Nanobody variants against the transcriptional regulator RutR

An aspartate projects from a helix of the HTH-type transcriptional regulator RutR, placing a negative charge near a patch of alanine, leucine and phenylalanine side chains. This is the site addressed by the nanobody (VHH) below. All structures and binding outcomes here are computed predictions, and none comes from an experiment.

Target sequence: MSKQRTRTEVKTAIDVSETAERKRGRPQAAQGTDLKLALLRSAIDLFAERGFDGVSLSNVAEKAGADKGLSRYYFGSKEALWIAAMEHLADCFASDLNKALVVRTATQTEALKALIRAFITASARWPQVSRVIVHDGAKHSDRSDFLQRHLVVPFYTALRDLIAGAKSEGTLPNVSDRTIFFMITHGGSFPMALPILTNAIEGGDIRSSDALENHSEAIIELLFSKA

Starting nanobody: EVQLVESGGGVVQPGGSLRLSCAASGFNLMFDSTYWYRQAAGIERELIARIGPFGITDYVDSVKGRFTISRDNSENTMYLQMNSLRAEDTGLYYCAKRNISDDGDDVYLIWGQGTLVTVSS

Folding the sequences together gives this model.
Amino acid sequence: MSKQRTRTEVKTAIDVSETAERKRGRPQAAQGTDLKLALLRSAIDLFAERGFDGVSLSNVAEKAGADKGLSRYYFGSKEALWIAAMEHLADCFASDLNKALVVRTATQTEALKALIRAFITASARWPQVSRVIVHDGAKHSDRSDFLQRHLVVPFYTALRDLIAGAKSEGTLPNVSDRTIFFMITHGGSFPMALPILTNAIEGGDIRSSDALENHSEAIIELLFSKA
Amino acid sequence: EVQLVESGGGVVQPGGSLRLSCAASGFNLMFDSTYWYRQAAGIERELIARIGPFGITDYVDSVKGRFTISRDNSENTMYLQMNSLRAEDTGLYYCAKRNISDDGDDVYLIWGQGTLVTVSS
């Protein structure tokens, strides 16, 4: 098996997935799979906290409790590690969405409401998603291009179909789809991504289950209140 | 219940094209990582293409430029468009889904049954 050619193209998340498959069950003293996942989790946290430029391969290895060369061994570069970390973060976030969504709903309006609730719950568990978007979404770079093409635009396209359905059912106001998208995503997720600021203005810990439920229902009430 | 059902395999001449389908149920393709693998006789399954959450795609070098992975979220179906087929593309083609637990310790693949592609030499 040629290892060199696959580390930057398909290999990163898929190799983790295939290796981990053989280790299903209770945590064990895992060989390369547990270390690779630990490096990815550490990378997600550090990139979300410090941005791309503030993180080194050594920082990630140290945070994971691993030898300082292991990040380079598994991923080859900081750029490749960032991509693998974002893919793993997206998988974790998407897994939460799948677990929370009802497979079938009676209307597009109810499907959109269910997605809003799932999105906010997943955003509270994975605030790193919004933090990375803030770090890498404000200036042109290979990373902002990656986030645009692979996360933001595809999610907007999927959410816009539900928005269009709810509009045709008469339950959403006739305002721009982009504005509705940002009200859901940024209004929904940023309070949990910025808890120091959010909790300073009152209402207690935004990430408590009661606060999250109230936040979700308030956003739904605001979006679906028709005059 | 998560299920993956492949279709579209068949016999094709070298240089020809096929489009494989993977119909998914029990999860949303938009929110997951899904894969195409192939298995030639006597060889372990090899990854050939991936589409991740929100549409990120990756390919192995041997199929880059010839194969295109895509999906239709409204039909919850993933596709593999295979062009410029060669004899070495002959094999059993599987779709697969990554499954990850909340604690991260249970990462595994769920497989379809496979569809046979034969490129006659």

Numbering is sequential along each chain and follows no antibody scheme. Each variant carries one nanobody mutation and is compared with the incumbent, the best design so far.

What does Gly52Phe do in CDR2?

Result: The variant outperforms the start in silico and becomes the incumbent. Glycine has no lasting contact with RutR, whereas phenylalanine rests against the target's Glu87 and His150. Filling that space probably outweighs the backbone hydrogen bond between binder Phe31 and target Asn98, which is lost as the nanobody shifts.

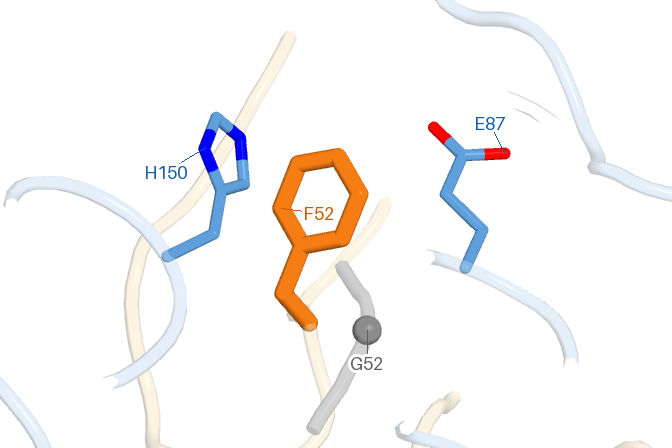
Gly52Phe, with the old residue in gray, the new side chain in orange, and target Glu87 and His150 in blue. The close-ups each come from a single predicted structure, whose polar contacts are dashed; some don't hold up in repeat predictions, and the text doesn't count them.

How does Phe52His fare at the same position?

Result: It ranks about level, and Phe52 stays. Histidine only grazes target Glu87 and His150, and binder Asn28 loses its backbone hydrogen bond to target Asn98. Having a ring here may matter more than which ring it is.

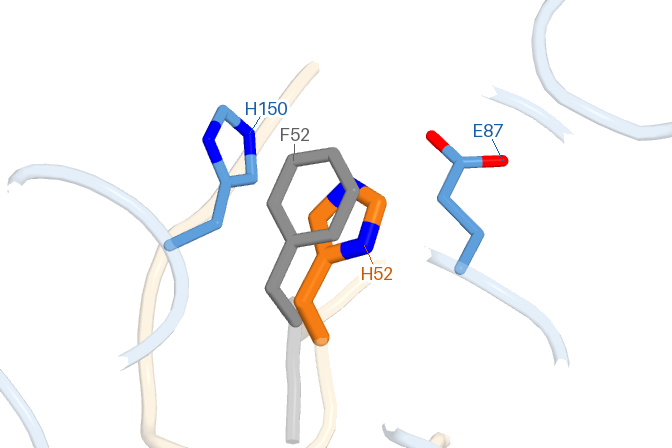
Phe52His beside target Glu87 and His150.

What follows from Tyr108Arg in CDR3?

Result: The ranking hardly moves, so tyrosine remains. Its ring lies against target Ala20, while arginine merely brushes target Arg5, suggesting that the alanine contact contributes little.

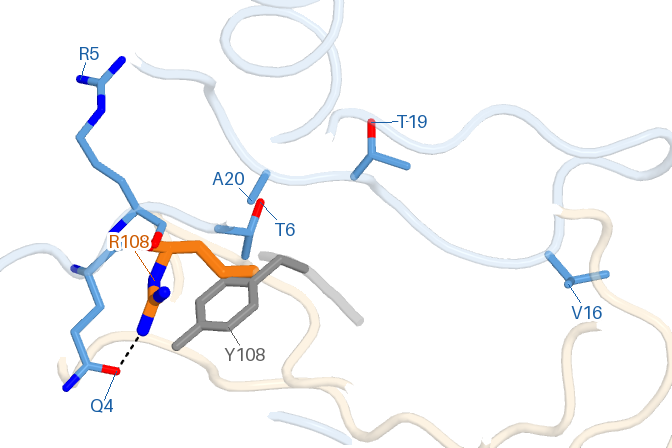
Tyr108Arg with target residues including Arg5, Val16 and Ala20.

What happens with Arg98Tyr, near the start of CDR3?

Result: This variant roughly ties with the incumbent and is set aside. Arginine touches target Val16, hydrogen-bonds to His88 and forms a salt bridge with Asp91, the helical aspartate. Tyrosine keeps the His88 bond and still leans on Asp91, but has no charge to pair with it. The contacts do not explain why that loss is tolerated.

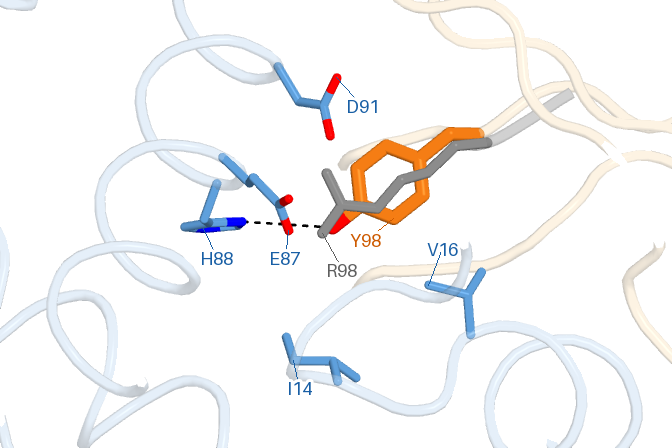
Arg98Tyr among target Val16, His88 and Asp91.

How does Ser33Lys in CDR1 compare?

Result: It underperforms in silico, and serine is retained. In the incumbent, serine sits just within reach of target Asp91. Lysine instead forms a salt bridge with target Asp15, and binder Pro53 leaves target Ala90. The long side chain may disturb the fit more than its new charge pair helps.

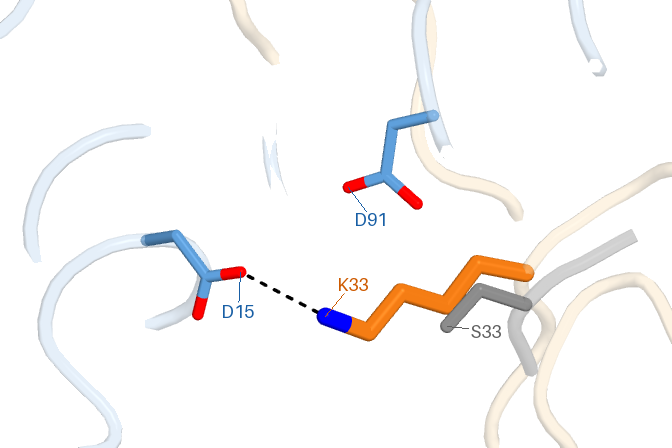
Ser33Lys with target Asp15 and Asp91.

What is the effect of Phe54Ser in CDR2?

Result: The variant ranks lower and is dropped. Phenylalanine nestles among the target's Leu97, Leu151, Pro154 and Phe155, while serine meets Arg149 in a rearranged interface. A small polar side chain presumably cannot cover that hydrophobic patch, and contacts gained elsewhere do not make up the difference.

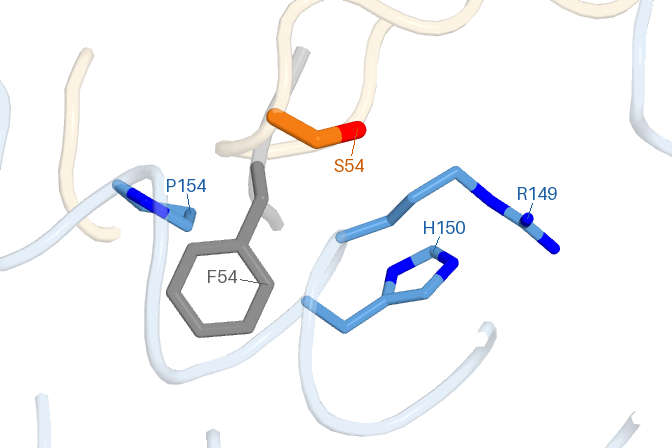
Phe54Ser near target Arg149, His150 and Pro154, with the old binder overlaid on the new pose.

Where does Leu109Trp, late in CDR3, place?

Result: It places about even with the incumbent, which keeps leucine. Tryptophan reaches target Val16, where leucine has no stable partner. However, binder Phe31 loses target Phe155, and binder Pro53 loses target Ala90 and Asp91, so gains and losses may cancel.

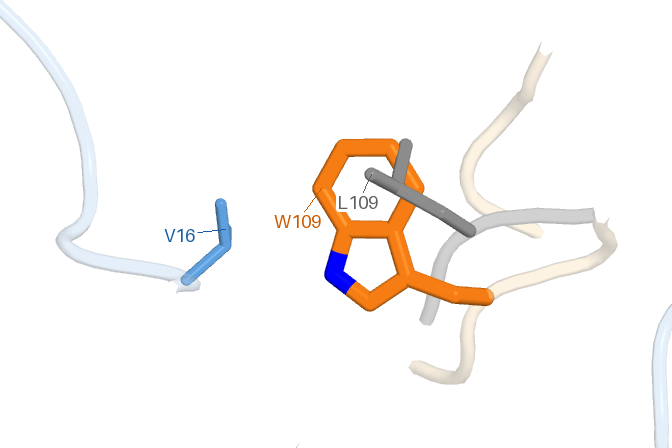
Leu109Trp with target Val16.

What comes of Asp102Thr in CDR3?

Result: There is no clear change in rank, and aspartate stays. Its salt bridge with target Lys99 gives way to a backbone hydrogen bond with target Arg125, so that charge pair appears dispensable.

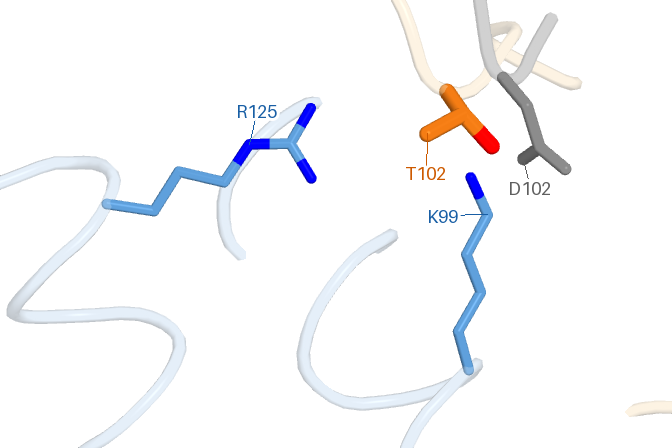
Asp102Thr with target Lys99 and Arg125.

Back at position 98, what does Arg98Lys do?

Result: Lysine ranks higher and joins Phe52 in the new incumbent. It preserves the contact and salt bridge with target Asp91 while giving up arginine's contacts with Val16 and His88. Its slimmer tip may fit more easily beside the aspartate, though the contacts do not establish this. Charge alone cannot be the reason, since arginine is also positive and does no better than tyrosine.

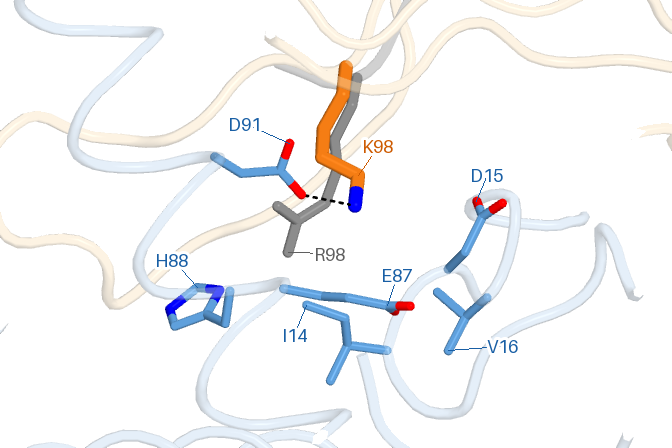
Arg98Lys among target Val16, Glu87, His88 and Asp91.

How does the design respond to Gly104Tyr, midway along CDR3?

Result: The variant outperforms the incumbent in silico and replaces it. Glycine only skims the target's Arg41, His88 and Cys92. Tyrosine settles against Cys92, Asp96, Arg125 and Trp126, hydrogen-bonds to Asp96 and makes a backbone hydrogen bond with Arg41. A ring with a polar tip seems well suited to this mix of nonpolar and charged groups.

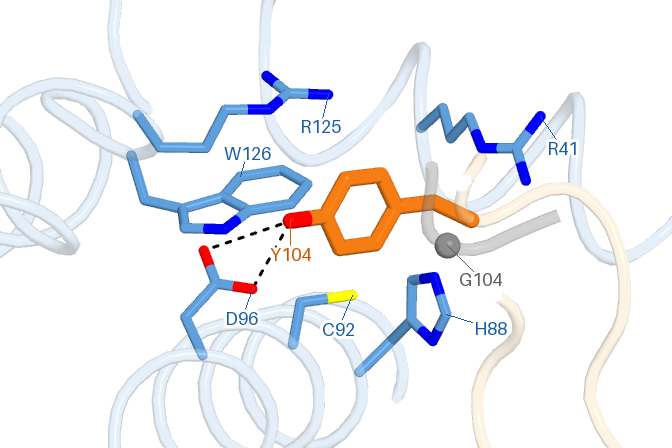
Gly104Tyr with target Arg41, His88, Cys92, Asp96, Arg125 and Trp126.

What about Ser33Gly in CDR1?

Result: Glycine ranks lower, so serine stays. In this incumbent, serine hydrogen-bonds to target Asp91, and glycine offers no replacement. Together with the lysine variant, this suggests a preference for a short side chain that can donate a hydrogen bond.

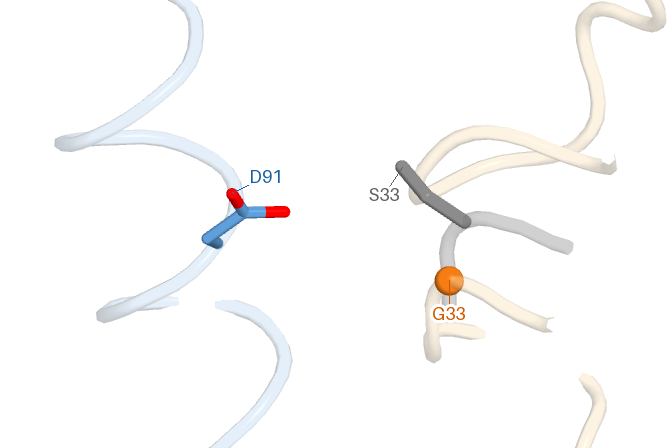
Ser33Gly beside target Asp91.

How does Tyr108Asp in CDR3 turn out?

Result: The two designs rank alike, and the incumbent stands. Tyrosine now makes only glancing contact with target Val16 and Ala20, and aspartate makes none that persists. With either charge tolerated, position 108 looks peripheral.

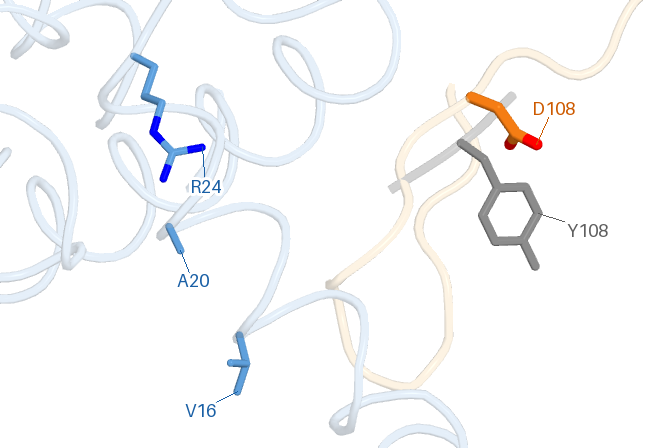
Tyr108Asp with target Val16, Ala20 and Arg24.

What does Phe27Tyr do in CDR1?

Result: The rank is essentially unchanged, and the mutation is not kept. Phenylalanine lightly touches target Asn98 and Val103, while tyrosine has no consistent partner. The added hydroxyl apparently finds little to do at this edge of the interface.

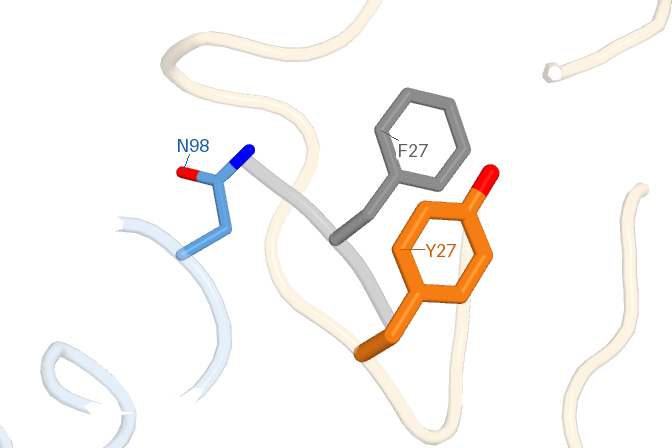
Phe27Tyr near target Asn98.

How does Ile100Asn in CDR3 perform?

Result: It underperforms in silico by a wide margin, and isoleucine remains. Isoleucine presses against target Asp91 and Cys92, whereas asparagine lies against Lys99. In the altered pose, binder Pro53 and Phe54 lose contacts along that helix, and binder Asp102 pairs with target Arg125 but nears the like-charged Asp96. The branched nonpolar side chain probably helps seat the whole nanobody.

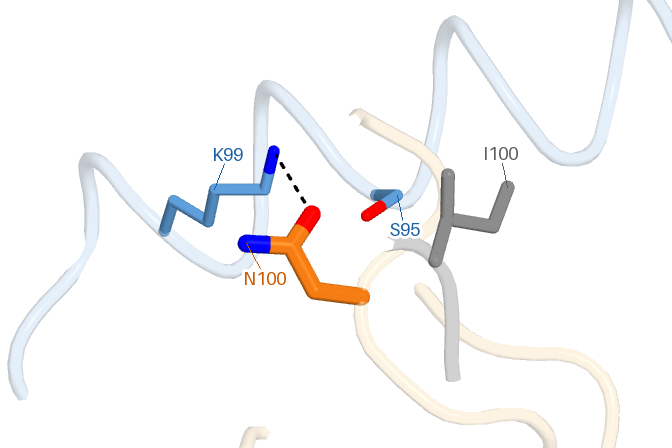
Ile100Asn near target Ser95 and Lys99, with the old binder overlaid on the new pose.

What happens with Tyr104Trp in CDR3?

Result: Tryptophan ranks lower, leaving tyrosine in place. It contacts the target's Arg41, Cys92 and Trp126, but loses the hydrogen bonds to Asp96 and Arg41 and the packing against Asp96 and Arg125. Tyrosine's shape and hydroxyl therefore seem to matter beyond aromatic bulk.

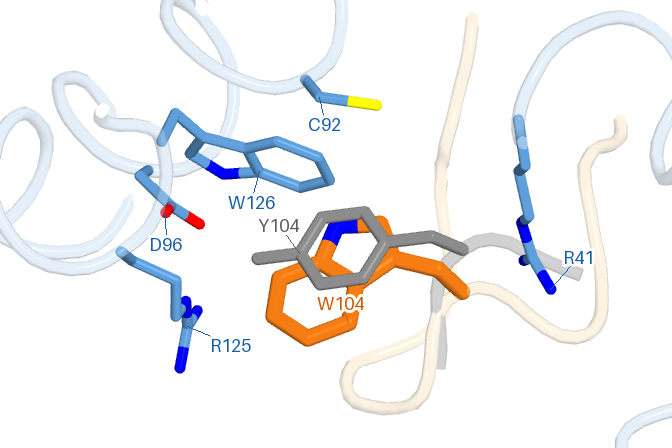
Tyr104Trp with target Arg41, Cys92, Asp96, Arg125 and Trp126.

The best design of the series combines Gly52Phe, Arg98Lys and Gly104Tyr. It ranks far higher than the start, and its interface is predicted with confidence.

Final nanobody: EVQLVESGGGVVQPGGSLRLSCAASGFNLMFDSTYWYRQAAGIERELIARIFPFGITDYVDSVKGRFTISRDNSENTMYLQMNSLRAEDTGLYYCAKKNISDDYDDVYLIWGQGTLVTVSS

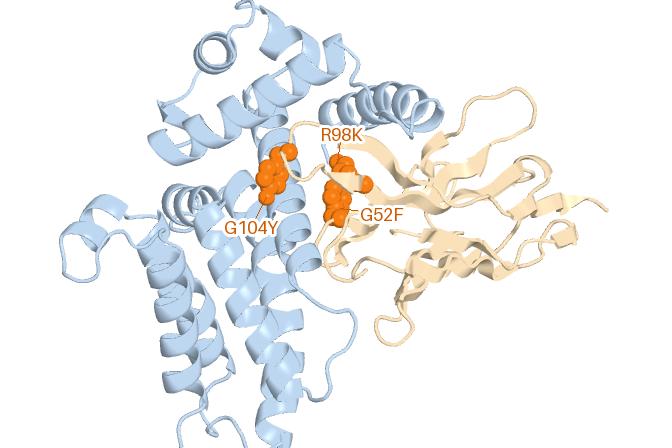
The final complex, with RutR in pale blue, the nanobody in pale orange and the side chains that differ from the start as orange spheres.

What does RutR want from a binder? The predictions favor surrounding target Asp91 with a short hydrogen-bond donor at binder position 33, a lysine at 98 and a nonpolar isoleucine at 100. They also favor a ring at 52 against target Glu87 and His150, phenylalanine at 54 on the hydrophobic patch, and tyrosine at 104 beside target Asp96 and Trp126. Binder Phe31 also covers nonpolar surface in the model, although no variant tests it.

The substitutions tried at binder positions 27, 102, 108 and 109 make little predicted difference. The predictions disfavor small polar replacements at 54 and especially 100, lysine or glycine at 33, and glycine or tryptophan at 104.